The target was proline–tRNA ligase, the enzyme that attaches proline to its tRNA; the sequence used may represent a single domain. Its site was made largely of loops, flanked by helix and strand residues, with a nonpolar patch among charged side chains.

Target sequence: MAIEEVREYFNKWDMADKILEFDVSSATVELAAQAVGCEPKRIAKTLSFMVDGKAILIVVAGDAKIDNSKYKSQFSTKAKMLTPDEVIDLVGHAVGGVCPFGIKDGVNVYLDESLKRFKTVFPACGSSNSAIELTIDELEKYSNYSSWIDVCKGWE

Starting binder, a 67-residue minibinder: DKTIAEVHADYEEQKARMEASHERRLAKLRGGREQANQLFAEQMGDLGDIKEEMLREAREAERRRRQ

In the starting model, the binder's first helix ran along the target from K78 to I88. Its second helix covered target M81 and V95 and reached N68 and K153. All structures and outcomes here were computed, and none was checked by experiment. Each design was made from, and compared with, the best one so far, called the reference, which at first was the starting binder.

## Design 1: Q14W

Q14W put a large ring in the first helix, where the glutamine had hydrogen-bonded to the backbone of target A79 and M81 and rested against K80. After this mutation, the binder was predicted to hold the target far more loosely than the reference did. W14 lay against target A79 and K80 without those hydrogen bonds, and binder M18 lost contact with target M81. The ring probably fitted poorly along this exposed backbone.

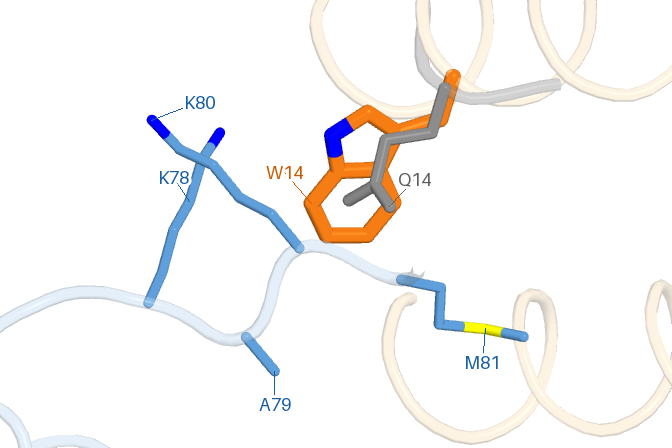
Q14W near target K78, A79, K80 and M81, with the old side chain in gray, the new one in orange and target residues in blue. Each close-up shows one of several predicted models, with close polar atoms joined by dashes; a bond that most other predictions lack is treated as absent in the text.

## Design 2: R17Y and E53K

These mutations replaced binder R17, which formed a salt bridge with target E86 and touched T83, and binder E53, which paired with target K153 and touched N68. Together they were expected to weaken binding greatly. The variant could not be placed reliably on the target. A lysine facing target K153 may have been repelled, but the two effects could not be separated.

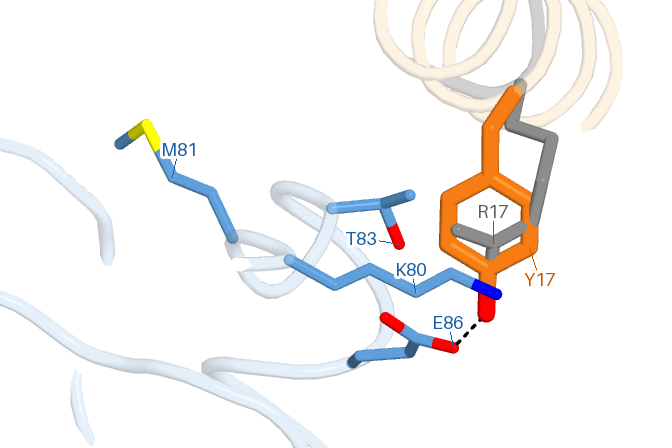
R17Y beside target K80, M81, T83 and E86.

## Design 3: M18W and M54I

Two binder methionines changed: M18, which lay against target M81 and T83, and M54, which touched target N68. The paired change hurt predicted binding badly, and no dependable complex emerged. A bulky ring or a branched side chain may have fitted less easily than flexible methionine, though neither was tested alone.

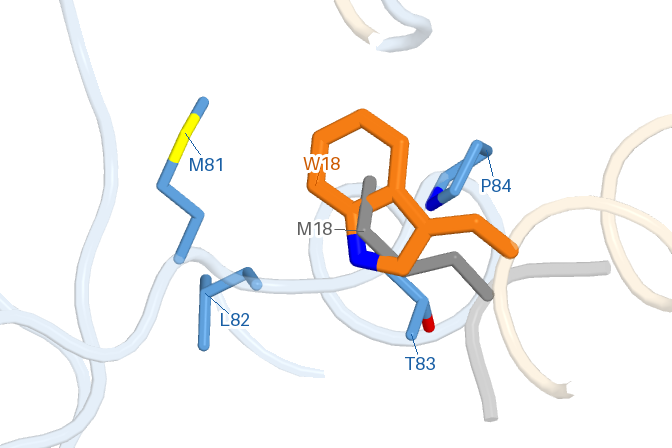
M18W with target M81, L82, T83 and P84.

## Design 4: Q43D and E53M

Both mutations fell in the second helix. Binder Q43 had hydrogen-bonded to the backbone of target L82 and touched P84 and V95, while binder E53 paired with target K153. For this variant, binding was expected to be much weaker than the reference's. Its position on the target was uncertain. Aspartate is shorter than glutamine and lacks its hydrogen-bond donor, but the methionine could equally have been responsible.

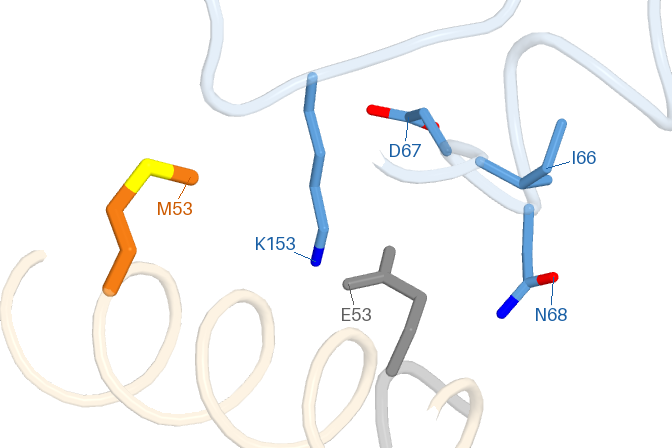
E53M, laid onto the earlier design's pose, near target I66, D67, N68 and K153.

## Design 5: E53Y

Here binder E53, which sat against target N68 and K153 and near the like-charged D67, was mutated alone. Carrying E53Y, the binder formed a modelled interaction far weaker than the reference's. No trustworthy arrangement was available to show the new contacts. One mutation here was enough to do the damage, perhaps because a large side chain was hard to accommodate in this polar corner.

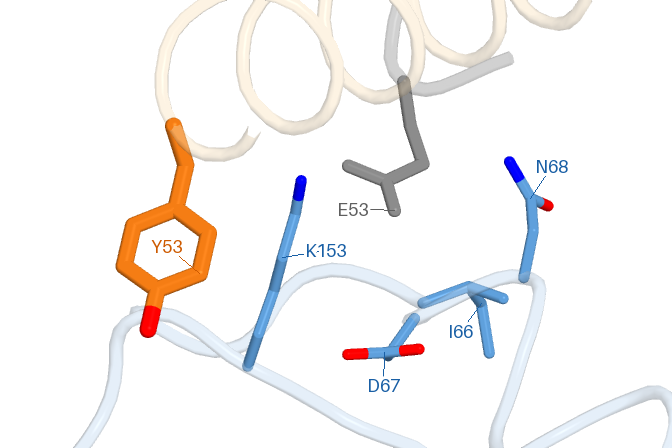
E53Y, superimposed on the earlier design's pose, beside target I66, D67, N68 and K153.

## Design 6: R56E

R56E reversed a positive charge on the second helix that sat close to target K153, also positive. The variant was predicted to associate less readily than the reference. E56 found no lasting partner, and binder M18 lost contact with target M81. Removing a repulsion might have been expected to help, and the local contacts did not explain the decline.

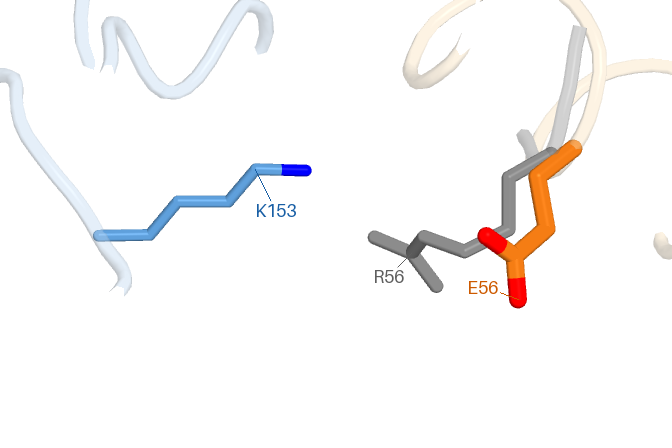
R56E and target K153.

## Design 7: L39G

L39G removed a second-helix side chain that had pressed against target V95, G96 and S128. After this mutation, the binder was predicted to grip the target far more tightly than the reference did. It became the new reference, and L39G was carried forward.

G39 only grazed target A27, T28, V95 and G96. Binder R25 gained a hydrogen bond to the backbone of target V95, and binder M18 and Q35 gained packing against target P84 and S128, respectively, although binder D10 and Q14 lost some contacts. The leucine had probably crowded these target loops and kept the helices from settling.

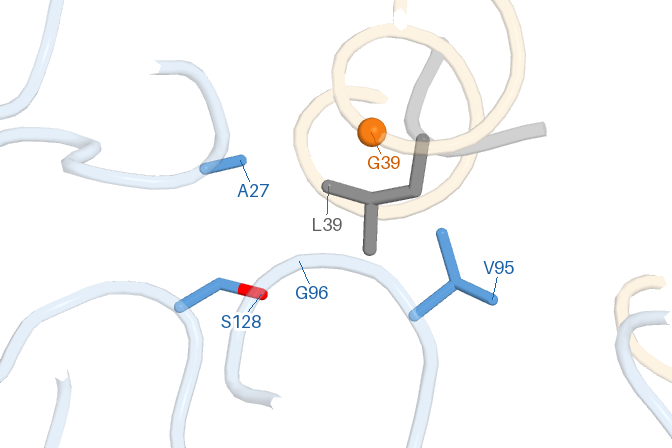
L39G among target A27, V95, G96 and S128.

## Design 8: R56E with G39 in place

R56E was applied to the new reference, in which binder R56 still lay near target K153. This time it was expected to leave binding about as it was. E56 again made no steady contact. Since the reversal helped in neither background, that repulsion was probably not limiting.

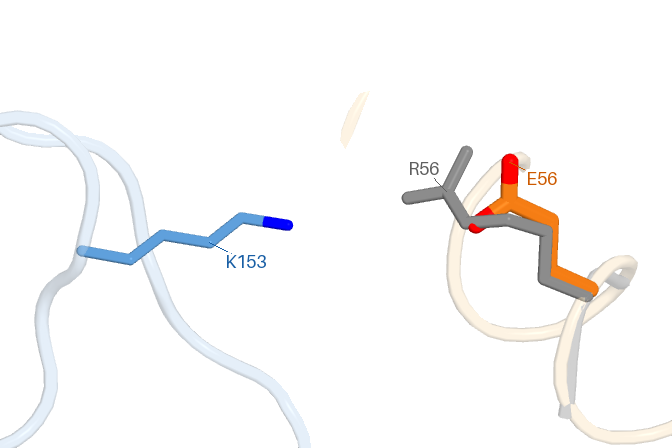
R56E shown with target K153.

## Design 9: I50S

I50S put a small polar residue where the binder's isoleucine had nestled against target I66, A79 and M81, with its backbone hydrogen-bonded to N68. The change was roughly neutral for predicted binding. S50 lost the nonpolar contacts but kept the backbone bond and added a side-chain hydrogen bond to target N68, which may have compensated. The reference kept I50.

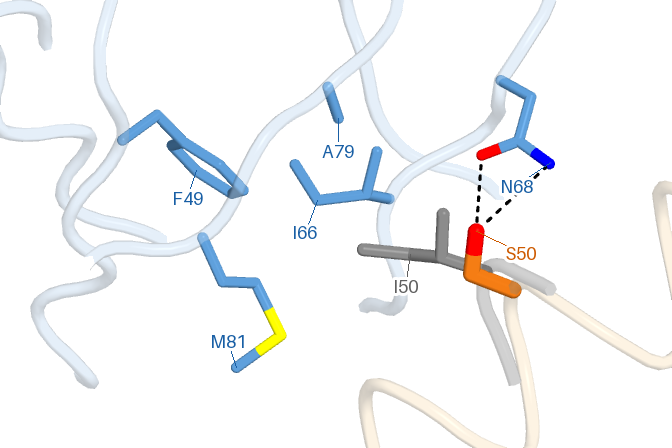
I50S surrounded by target F49, I66, N68, A79 and M81.

## Design 10: R17K

R17K kept the charge of a binder residue that paired with target E86, touched T83 and lay near K80. Binding was expected to be on par with the reference's. K17 lost the salt bridge and only brushed target T83, while binder Q14 gained a hydrogen bond to the backbone of target M81. The bridge therefore seemed dispensable, at least with lysine here.

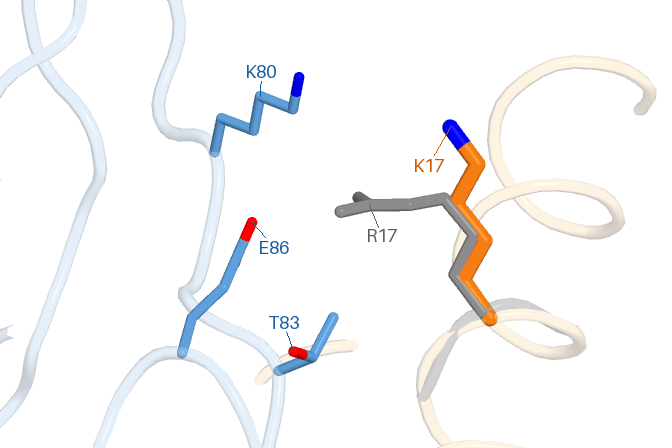
R17K near target K80, T83 and E86.

## Design 11: Q38E and G39A

These mutations altered neighbours in the second helix. Binder Q38 had hydrogen-bonded to target S25 and touched L31, while binder G39 scarcely met the target. Carrying both, the binder formed a predicted interaction that roughly matched the reference's, and neither was kept. E38 preserved the glutamine's contacts, and A39 rested on target V95. There appeared to be room for a methyl group where leucine had fitted poorly.

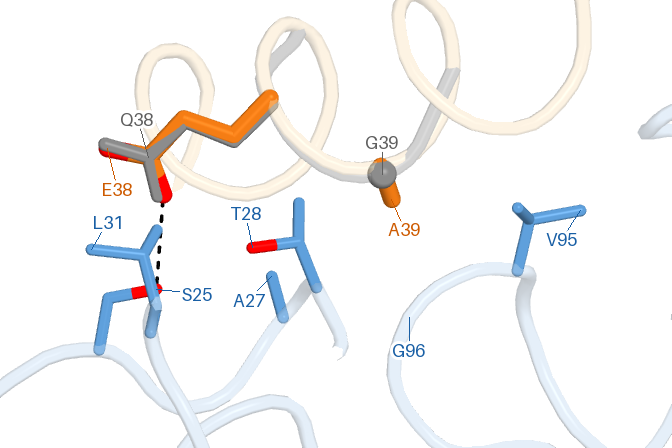
Q38E and G39A with target S25, A27, T28, L31, V95 and G96.

## Design 12: H22Y and E42N

This design enlarged binder H22, which skimmed target P84, and shortened binder E42, which touched target T28 and K45 and hydrogen-bonded to the backbone of V29. The variant was predicted to associate far less readily than the reference. Y22 leaned on target P84, N42 kept only the contact with target T28, and binder R25 lost its bond to target V95. Asparagine probably lacked the reach or charge to replace glutamate, but the tyrosine may also have shifted the first helix.

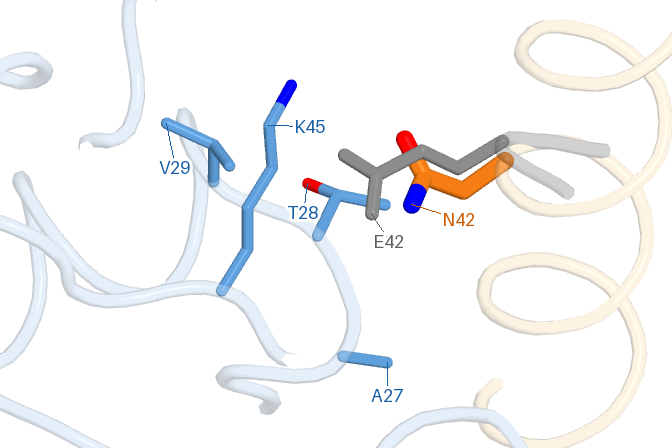
E42N beside target A27, T28, V29 and K45.

## Design 13: K2G and E42P

K2G removed a positive charge in the binder's N-terminal loop near target K78, and E42P replaced the glutamate bonded to target V29. After both mutations, the modelled hold on the target was much looser than the reference's. No reliable binding geometry was found. Proline could not make the glutamate's hydrogen bond and tends to break helices, making it a plausible cause, though it was not isolated.

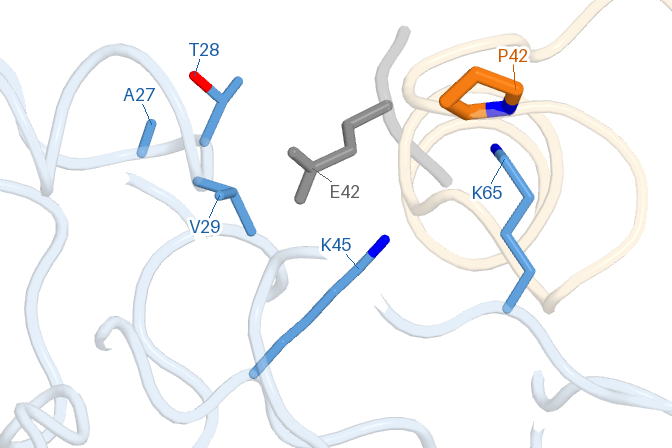
E42P, laid onto the earlier design's pose, near target A27, T28, V29, K45 and K65.

## Design 14: D49H

D49H replaced a second-helix aspartate that formed a salt bridge with target K65. It was expected to leave binding essentially unchanged. H49 lay against the same lysine, suggesting either that packing could stand in for the charge pair or that the pair contributed little.

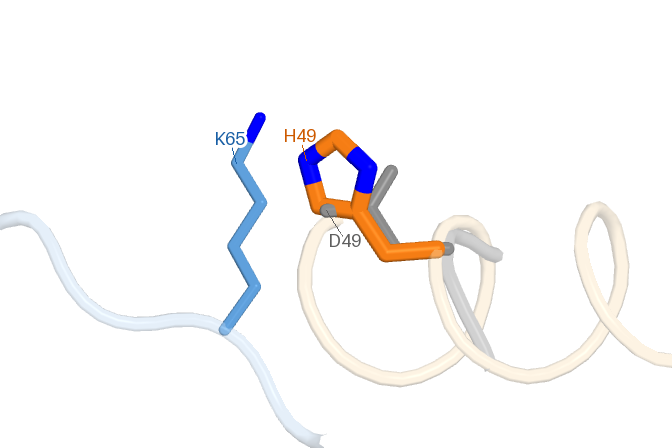
D49H next to target K65.

## Design 15: Q35E

Q35E added a negative charge where the binder's glutamine touched target S25 and S128. The change was about neutral for computed binding. E35 touched the same serines, so its similar shape probably mattered more than its charge.

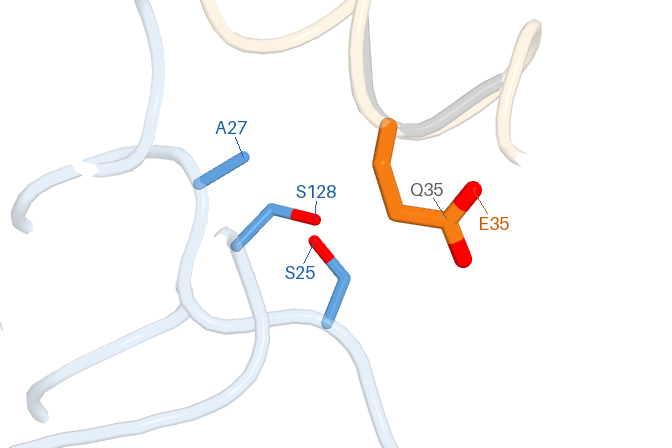
Q35E with target S25, A27 and S128.

## Design 16: K2M and E53S

These mutations removed two binder charges. K2 had sat near target K78, while E53 paired with target K153, bonded to the backbone of N68 and lay close to D67. For this variant, binding was expected to be stronger than the reference's, and both mutations were kept.

M2 hardly touched target K78. S53 retained the bond to target N68 and hydrogen-bonded to K153. Binder D1 gained a salt bridge with target K72, and binder D10 and Q14 regained contacts with target K78 and A79. Some contacts were lost, including the salt bridge from binder D49 to target K65. Each mutation may have eased a repulsion, with serine still suiting the polar corner, but neither could be credited alone.

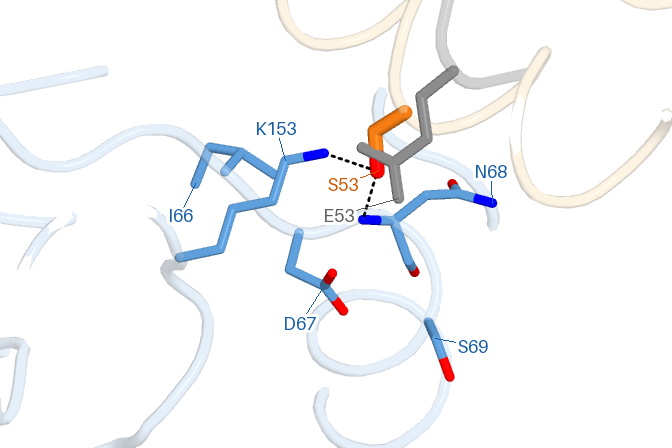
E53S among target I66, D67, N68, S69 and K153.

## What the predictions favored

The best design overall carried K2M, L39G and E53S. It was predicted to bind far better than the starting binder, with a confidently modelled interface.

Final sequence: DMTIAEVHADYEEQKARMEASHERRLAKLRGGREQANQGFAEQMGDLGDIKESMLREAREAERRRRQ

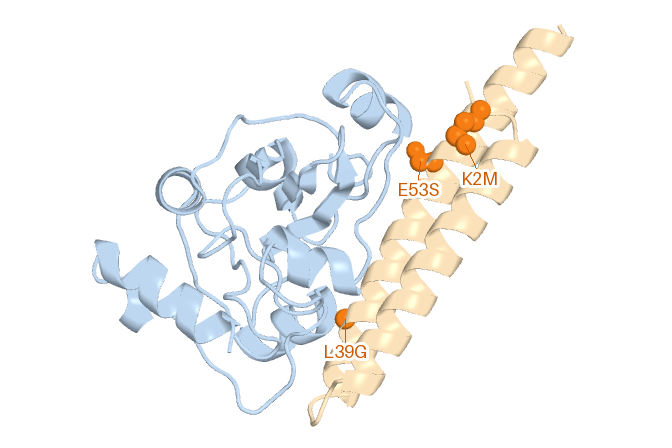
The final complex, with the target in pale blue, the binder in pale orange and side chains that differ from the start as orange spheres.

The modelled interface rested on nonpolar binder residues M18, L47 and I50 around target M81, with binder F40 on target P84, although serine was tolerated at position 50. Binder Q14, R25, E42 and Q43 supplied polar side chains long enough to reach the target's backbone. Binder S21 and R24 engaged target D85, and binder D46 paired with target K45. Several of these positions were never mutated, so their importance was inferred from contacts alone.

The predictions most clearly favored a very small residue at binder position 39, either glycine or, as tested alongside Q38E, alanine. They also favored a small polar serine at 53 together with an uncharged methionine at 2. The single mutations at binder positions 17, 35 and 49 made little difference, and reversing the charge at 56 brought no gain. The predictions argued against tryptophan at 14, leucine at 39 and tyrosine at 53. With less certainty, because the mutations came in pairs, they also argued against enlarging binder M18, shortening E42 or Q43, and putting proline at 42.